The target is an MmcQ/YjbR family DNA-binding protein from Lactobacillaceae: MKREKLFKFIEQKYGVLPETLWEKHPSYCVFRHNRNRKWFGIVMNVKRSSLGISQTGSEDVLDIKLDPETVEIIQNLDGFMPAYHMNKTNWISIRIGKVDDDQIFKLVDKSYKLTK

The starting binder is a nanobody, numbered sequentially along its chain: QVQLQESGGGLVQAGGSLRLSCTTSGFTFSRYQLSWFRQAPGEEREFVGAIDGSDGSTYYADSVKGRFTISRDNAKNTFYLQMNSLKTEDTAVYYCAAEDGGDLPFTSAEIFNYWGQGTQVTVSS

Predicted structure:
């Protein structure tokens, strides 16, 4: 999916808008709980070479928090990667253009509930 | 305004210990990831470890795991790097860093907006 669809889902379900914290990285959008300000997701536009992908251009990746057992199981599946920029034990990177939308929405909900 | 200042650097013998301090102001400790990085001459800044401001959980680079410990004192707005069993490879400028990230450590220096000025640690053989 395109990031705009993901952002609309997050706003509609949780009442959360994206936050940009870095002038050097205007594509980095953070999603955090309104009450406790904990992060449950970050969307970044990243060069494919920086992800170890032998392709030109860039794409959006979503980092979310999951329990370590789930991270270990899914990090090697198509469209999933060890977390970019984050701790790799509790976070996973998702190529949102490569994974089914409904699966992404379920995983975002798991991250939201885990960080609540 | 967010400010960080390192102290406690110096010269120490291999196998020795040193404690660095990072005094902070301008932010709420519980909302930030607090991290230590280091930089040897000619190298990029390397992640050393972090403490989550909210629950105090810690995360370390493999190269320092078991030798370095991060702790905090919320009353003093200060967090620490206790370095034990020091090696000559630990010689670097050590930086504290903070980012409004909460719950788990960023491990890439480019994510952090707030940095201290650095303190030199030199480990002699």
């Amino acid at each position: 999916m395109k990031r705009e669809k993901l952002f609309k889902f997050i706003e509609q379900k949780y009442g959360v808008l994206p936050e940009t914290l870095w002038e050097k990285h205007p594509s980095y959008c953070v999603f955090r709980h309104n009450r406790n300000r904990k992060w449950f997701g970050i969307v970044m536009n990243v060069k494919r070479s920086s992800l170890g992908i032998s392709q030109t251009g860039s794409e959006d990746v979503l980092d979310i928090k999951l329990d370590p057992e789930t991270v270990e199981i899914i990090q090697n599946l198509d469209g999933f990667m060890p977390a970019y920029h984050m701790n790799k034990t509790n976070w996973i990177s998702i190529r949102i253009g490569k994974v089914d939308d409904d699966q992404i929405f379920k995983l975002v909900d798991k991250s939201y509930k885990l960080t609540k | 305004q967010v400010q960080l200042q390192e102290s406690g650097g110096g010269l120490v013998q291999a196998g020795g210990s040193l404690r660095l301090s990072c005094t902070t102001s301008g932010f709420t400790f519980s909302r930030y990831q607090l991290s230590w990085f280091r930089q040897a001459p000619g190298e990029e800044r390397e992640f050393v470890g972090a403490i989550d401001g909210s629950d105090g959980s810690t995360y370390y680079a493999d190269s320092v795991k078991g030798r370095f410990t991060i702790s905090r004192d919320n009353a003093k707005n200060t967090f620490y790097l206790q370095m034990n069993s020091l090696k000559t490879e630990d010689t670097a400028v050590y930086y504290c860093a903070a980012e409004d990230g909460g719950d788990l450590p960023f491990t890439s220096a480019e994510i952090f907006n707030y940095w201290g000025q650095g303190t030199q640690v030199t480990v002699s053989s």

The site combines the target's aromatic Trp22, Tyr28, Trp39 and Trp91, its basic Arg32, Arg37, Lys38 and Lys65, and a loop carrying His85, Met86 and Asn87. The nanobody engages it mostly through CDR3. At the start, binder Asp100 and Asp103 form salt bridges with target Arg32 and Lys65, binder Pro105 and Thr107 hydrogen-bond to the loop's backbone, and binder Phe106 and Ile111 lie among the aromatic rings. All structures and effects on binding described here are computational predictions, not laboratory measurements.

## Candidate 1: D103T

D103T is predicted to leave binding about the same. This CDR3 position gives up its salt bridge to target Lys65, and the threonine rests against target Lys38 instead. Either the bridge contributes little or the new contact offsets its loss. The starting design remains the incumbent.

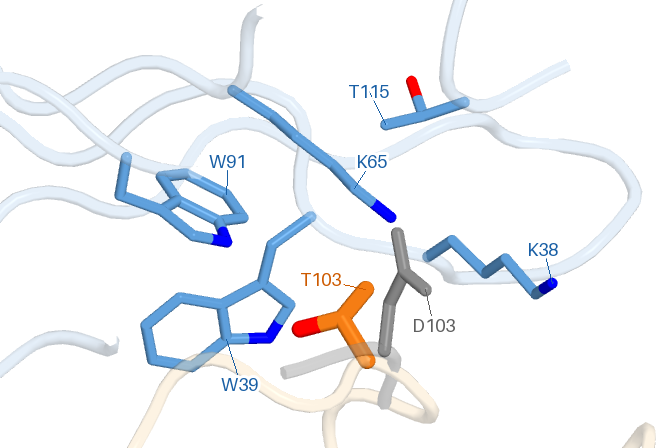
D103T is shown with the old side chain gray, the new one orange, and target residues including Lys38 and Lys65 blue. Dashes in these pictures mark polar contacts in a single prediction; a bond that most other predictions lack is treated as absent in the text.

## Candidate 2: L104T and P105G

Together, L104T and P105G in CDR3 are predicted to strengthen binding greatly, and both enter the incumbent. The leucine's contacts with target Lys65, Asn90 and Trp91 give way to a hydrogen bond from the Thr104 backbone to target Asn87. Gly105 keeps the proline's backbone bond to Asn87 but not its packing.

Elsewhere, binder Asp52 gains a salt bridge to target Lys38, and binder Gly101 a backbone bond to target Trp39, while Phe106 loses contact with target Trp22 and Ile111 with target Tyr28. A less bulky, more flexible loop may settle better on the site, though neither mutation can be credited alone.

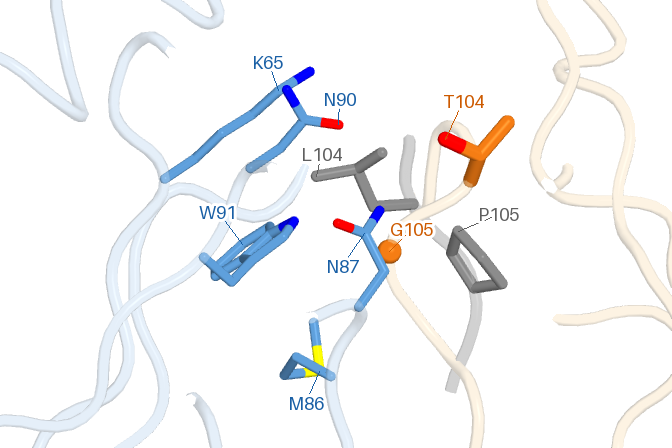
L104T and P105G appear beside target Lys65, Met86, Asn87, Asn90 and Trp91.

## Candidate 3: S108N

With S108N, the modelled interface is essentially unchanged. Asparagine at this CDR3 position reproduces the serine's packing and its backbone and side-chain hydrogen bonds with target His85. Either small polar residue seems to serve, and Ser108 stays.

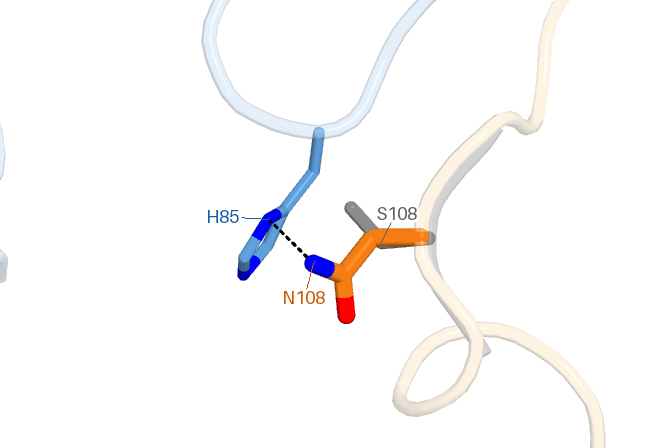
S108N is shown next to target His85.

## Candidate 4: G105L

G105L is computed to be unfavorable. Leucine preserves the backbone bond to target Asn87 and adds packing there, and binder Ile111 regains target Tyr28. However, Tyr59 in the binder's CDR2 loses its contact with Asn87, and Thr107 loses a hydrogen bond to the backbone of target His85. A side chain here may displace more useful neighbors, and the incumbent keeps glycine.

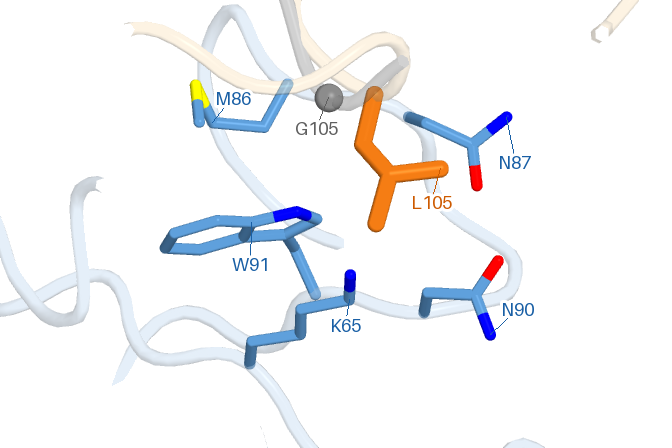
G105L is drawn with target residues including Met86, Asn87 and Asn90.

## Candidate 5: N113W

N113W, late in CDR3, is expected to reduce affinity and is not kept. In the incumbent, the asparagine only grazes target Leu21 and Trp22, and tryptophan brushes Leu21 alone. The large ring finds no real packing, but such faint contacts do little to explain the decline.

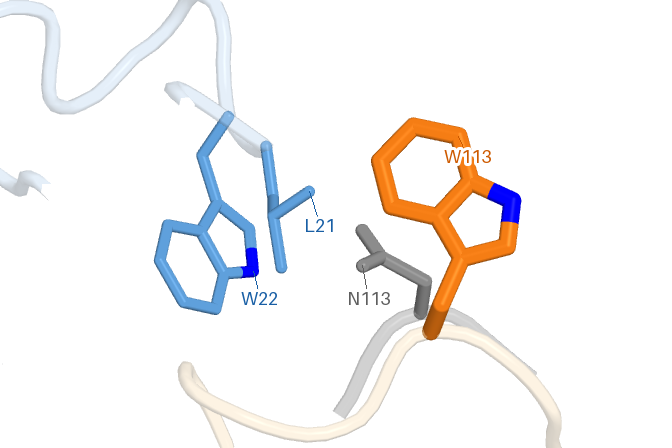
N113W appears near target Leu21 and Trp22.

## Candidate 6: N113P

The modelled interface deteriorates with N113P, so Asn113 remains. Proline holds no consistent contact with the target, and two backbone bonds disappear elsewhere: binder Gly101 to target Trp39, and binder Ser108 to target His85. Proline's restricted backbone may distort the rest of CDR3.

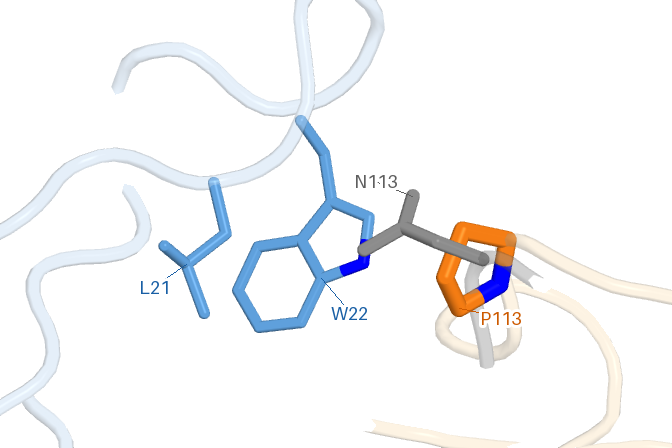
N113P is shown with target Leu21 and Trp22.

## Candidate 7: F106A

F106A is predicted to strengthen binding and joins the incumbent. The phenylalanine in the middle of CDR3 lies against target Trp39 and Met86, whereas alanine only skims target His85 and Met86. Binder Glu99 now reaches Trp39, and Ile111 regains target Tyr28.

The gain comes despite losing the bridge from binder Asp52 to target Lys38 and the backbone bonds made by binder Gly101 and Thr104. Removing the ring plausibly lets other residues fit the aromatic surface better.

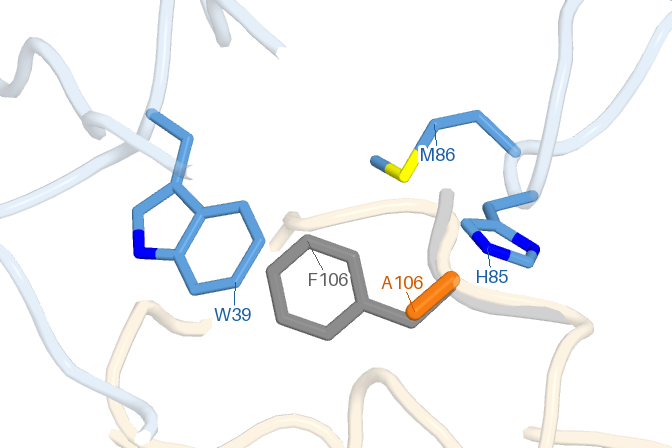
F106A is drawn beside target Trp39, His85 and Met86.

## Candidate 8: D100I

Binding is predicted to weaken with D100I, which is set aside. Isoleucine retains this CDR3 position's backbone hydrogen bond to target Trp39 but loses both the salt bridge and the backbone bond to target Arg32. A hydrocarbon side chain cannot complement the arginine's charge, which likely accounts for the cost.

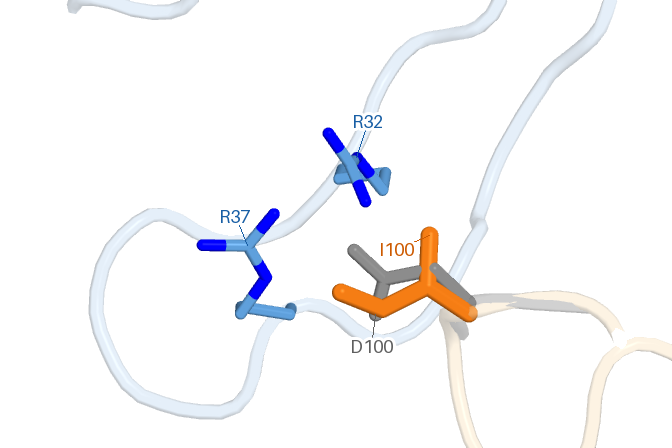
D100I appears with target Arg32 and Arg37.

## Candidate 9: G101Q and I111R

The CDR3 pair G101Q and I111R is computed to be strongly unfavorable, and the incumbent stands. Beforehand, Gly101 lightly contacts target Arg32, Arg37, Lys38 and Trp39, while Ile111 nestles among target Trp22, Tyr28, Trp39 and His85. The mutant cannot be placed reliably on the target, so its contacts are unknown. A long charged side chain in the aromatic pocket is a plausible cause, as is crowding at position 101.

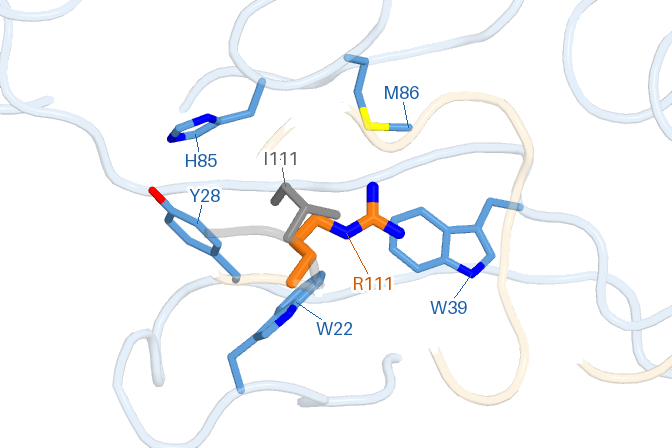
I111R is shown with target Trp22, Tyr28, Trp39, His85 and Met86.

## Candidate 10: G101D and N113Y

Combining G101D with N113Y is expected to reduce affinity, and neither is kept. Asp101 gains packing and a backbone bond with target Trp39, and new hydrogen bonds link binder Thr104 to target Asn87 and binder Glu110 to target His25. Tyr113, however, loses the bond that Asn113 makes to the backbone of target Leu21 in this incumbent. A penalty at 113 would fit the tryptophan and proline results, but the aspartate's own effect is unresolved.

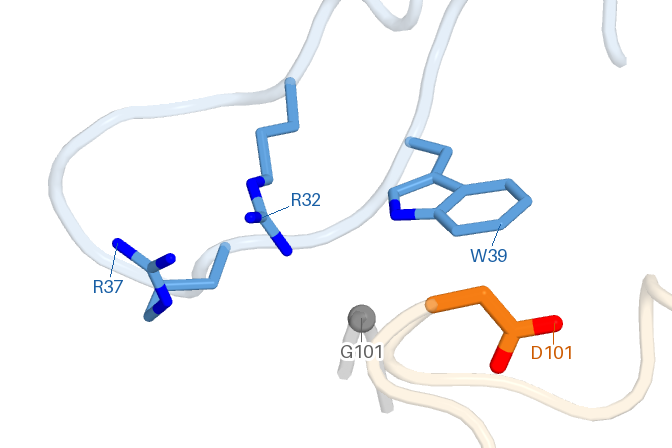
G101D is drawn near target Arg32, Arg37 and Trp39.

## Candidate 11: I111L

The modelled interface improves with I111L, giving a new incumbent. Leucine keeps the backbone bond to target Trp22 and the packing against Trp22, Tyr28 and His85, while exchanging target Trp39 for Ile42. Next door, binder Glu110 gains hydrogen bonds to target Trp22 and Tyr28. The two side chains are equal in size, so moving the branch one carbon outward probably gives a better match to the pocket's shape.

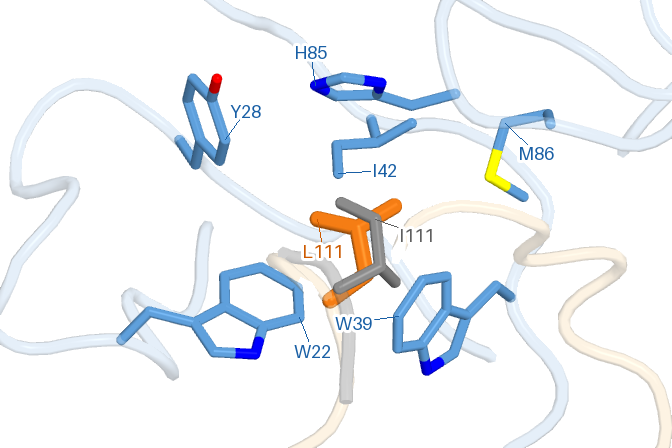
I111L appears among target residues including Trp22, Tyr28, Trp39, Ile42 and His85.

## Candidate 12: G105P and L111I

G105P and L111I restore two starting residues and are predicted to weaken binding sharply. Both positions keep their backbone bonds, but Ile111 shifts from target Ile42 back to Trp39. Binder Glu110 loses its bond to target Trp22 and its packing against His25, and binder Thr107 leaves target Met86. New contacts from binder Ala106 to Met86 and Ser108 to target His85 do not compensate.

The drop is larger than the gain from I111L, suggesting that proline adds a cost of its own. Gly105 and Leu111 stay.

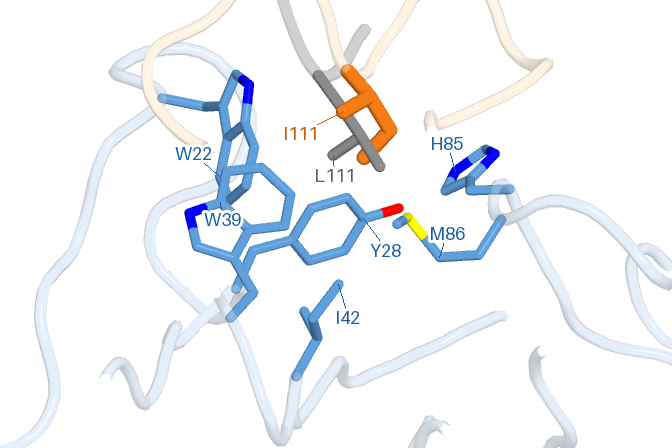
L111I is shown with target residues including Trp22, Trp39, Ile42 and His85.

## Candidate 13: D100Q and G105Y

D100Q with G105Y is computed to be unfavorable and is not carried forward. Glutamine still hydrogen-bonds to target Arg32 but lacks the aspartate's salt bridge and backbone bond to it. Tyr105 adds packing against target Asn87, as leucine did, and binder Glu110 loses its bond to target Tyr28. Both mutations resemble earlier unfavorable ones, so either could be responsible.

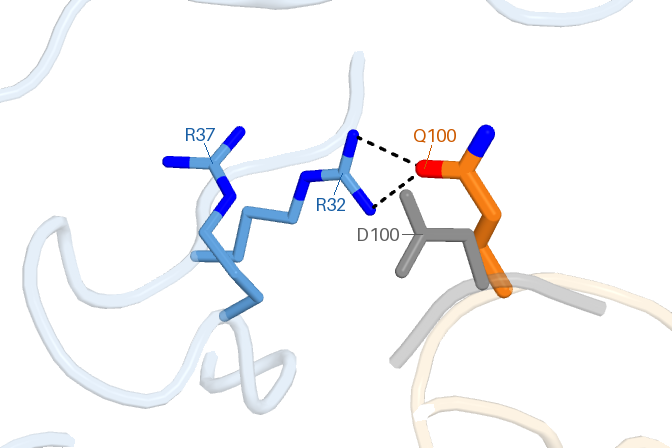
D100Q is drawn beside target Arg32 and Arg37.

## Candidate 14: E99I and D100E

E99I and D100E, at the start of CDR3, are expected to enhance affinity, and both pass into the incumbent. Ile99 maintains the contact with target Trp39 using a nonpolar side chain. Glu100 preserves the salt bridge to target Arg32 and the backbone bonds to Arg32 and Trp39, and also reaches target Arg37. Backbone bonds return between binder Gly101 and target Trp39 and between binder Ser108 and target His85.

A more hydrophobic partner for the indole ring and a longer acid may both help, but their shares cannot be separated.

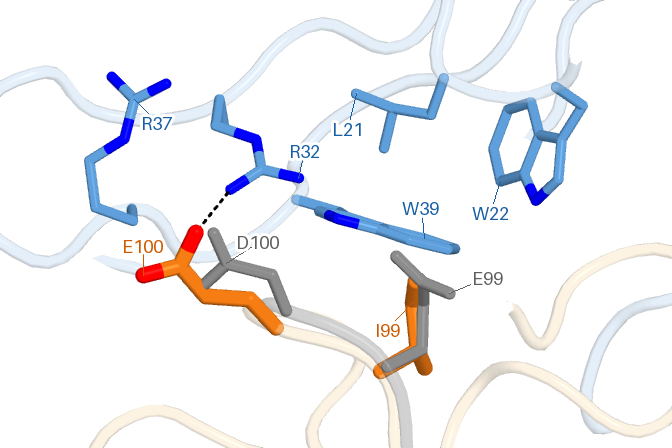
E99I and D100E appear with target Leu21, Trp22, Arg32, Arg37 and Trp39.

## Candidate 15: S54D

S54D in CDR2 is computed to be roughly neutral, and the incumbent keeps serine. A glancing contact with target Lys38 becomes packing and a salt bridge. The attraction may merely repay the cost of drawing the two charges away from water.

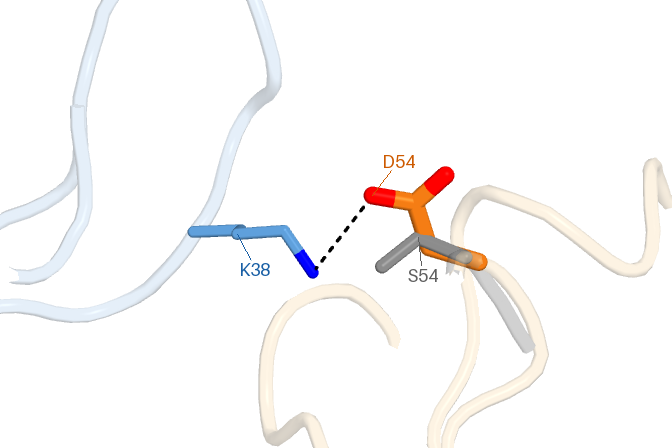
S54D is shown next to target Lys38.

## Candidate 16: L111G

The modelled interface deteriorates severely with L111G, so leucine stays. Glycine loses the packing against target Trp22, Tyr28 and His85 and the backbone bond to Trp22, leaving only a faint touch on that residue. Binder Thr107 and Ser108 also lose their backbone pairing with His85, and Thr107 leaves target Met86. The leucine appears both to fill the pocket and to hold the preceding stretch of CDR3 in place.

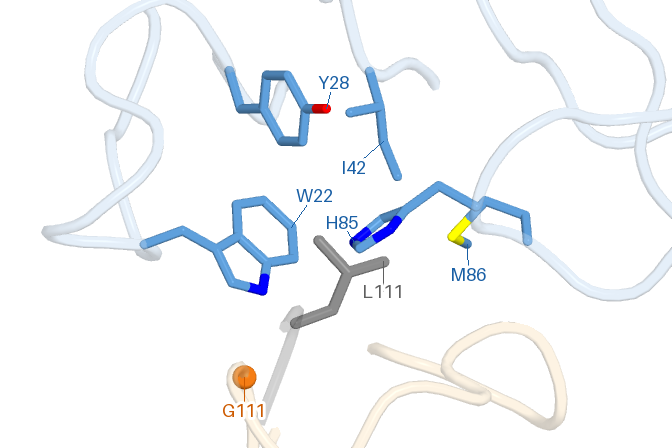
L111G is drawn among target Trp22, Tyr28, Ile42, His85 and Met86.

## Candidate 17: R31K and G101K

R31K and G101K together are expected to reduce affinity greatly, and neither is adopted. In CDR1, binder Arg31 sits near the like-charged target Arg37, whereas Lys31 makes no lasting contact. Lys101 lies against target Trp39, Met86 and Trp91 but loses the glycine's backbone bond to Trp39, and binder Thr104 loses a hydrogen bond to target Asn87. Bulk and positive charge at 101, beside a basic patch, seem the likelier cause, although that mutation is not tested alone.

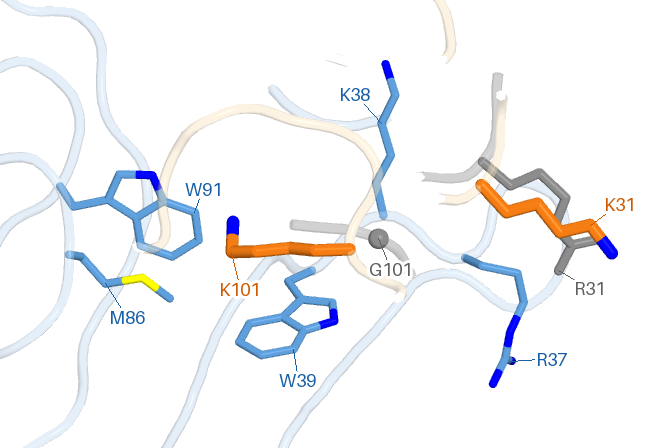
R31K and G101K appear with target Arg37, Lys38, Trp39, Met86 and Trp91.

## Candidate 18: R31D and T104L

R31D with T104L is predicted to weaken binding, leaving the incumbent in place. Asp31 removes the like-charge pairing with target Arg37 but forms no stable contact of its own. Leu104 keeps the backbone bond to target Asn87 but lacks the hydroxyl for the side-chain bond that Thr104 makes there. That loss may explain the result, though a cost at position 31 cannot be excluded.

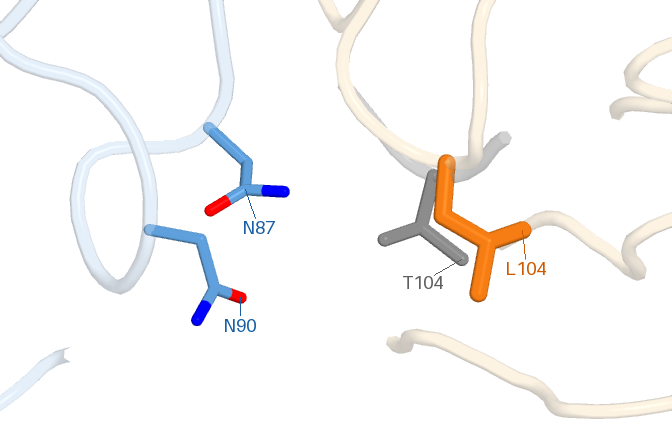
T104L is shown beside target Asn87 and Asn90.

## The resulting design

The best design overall is candidate 14: QVQLQESGGGLVQAGGSLRLSCTTSGFTFSRYQLSWFRQAPGEEREFVGAIDGSDGSTYYADSVKGRFTISRDNAKNTFYLQMNSLKTEDTAVYYCAAIEGGDTGATSAELFNYWGQGTQVTVSS

It carries E99I, D100E, L104T, P105G, F106A and I111L, all in CDR3. Its interface is modelled with confidence, and it is predicted to bind far better than the start.

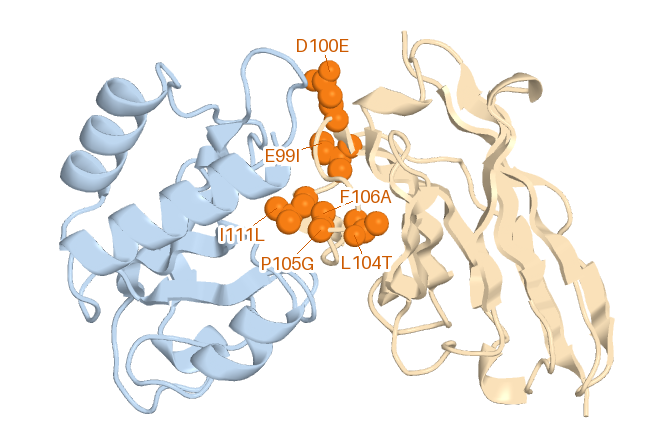
The final complex is shown with the target pale blue, the binder pale orange, and side chains that differ from the start as orange spheres.

## What the target wants

The predictions favor a hydrophobic anchor at binder position 111, set against target Trp22, Tyr28 and His85, with leucine ahead of isoleucine and far ahead of glycine. They also favor an acid at 100 facing target Arg32, best seen as glutamate alongside Ile99, which rests on target Trp39.

Between those anchors, the modelled interface relies on backbone hydrogen bonds from small residues: binder Gly101 to target Trp39, Thr104 and Gly105 to target Asn87, and Thr107 and Ser108 to target His85. Alanine is preferred to phenylalanine at 106, and either serine or asparagine serves at 108. Asparagine, which can bond to the backbone of target Leu21, fares best of the residues tried at 113.

The predictions disfavor emptying the pocket at 111, removing the acid at 100, adding bulk at 105, and placing an aromatic or proline at 113. Arginine at 111 and larger residues at 101 also warrant caution, though they appear only in paired mutations. Salt bridges to target Lys38 and Lys65 make little computed difference, so the fit of CDR3 appears to matter more than additional charge pairs.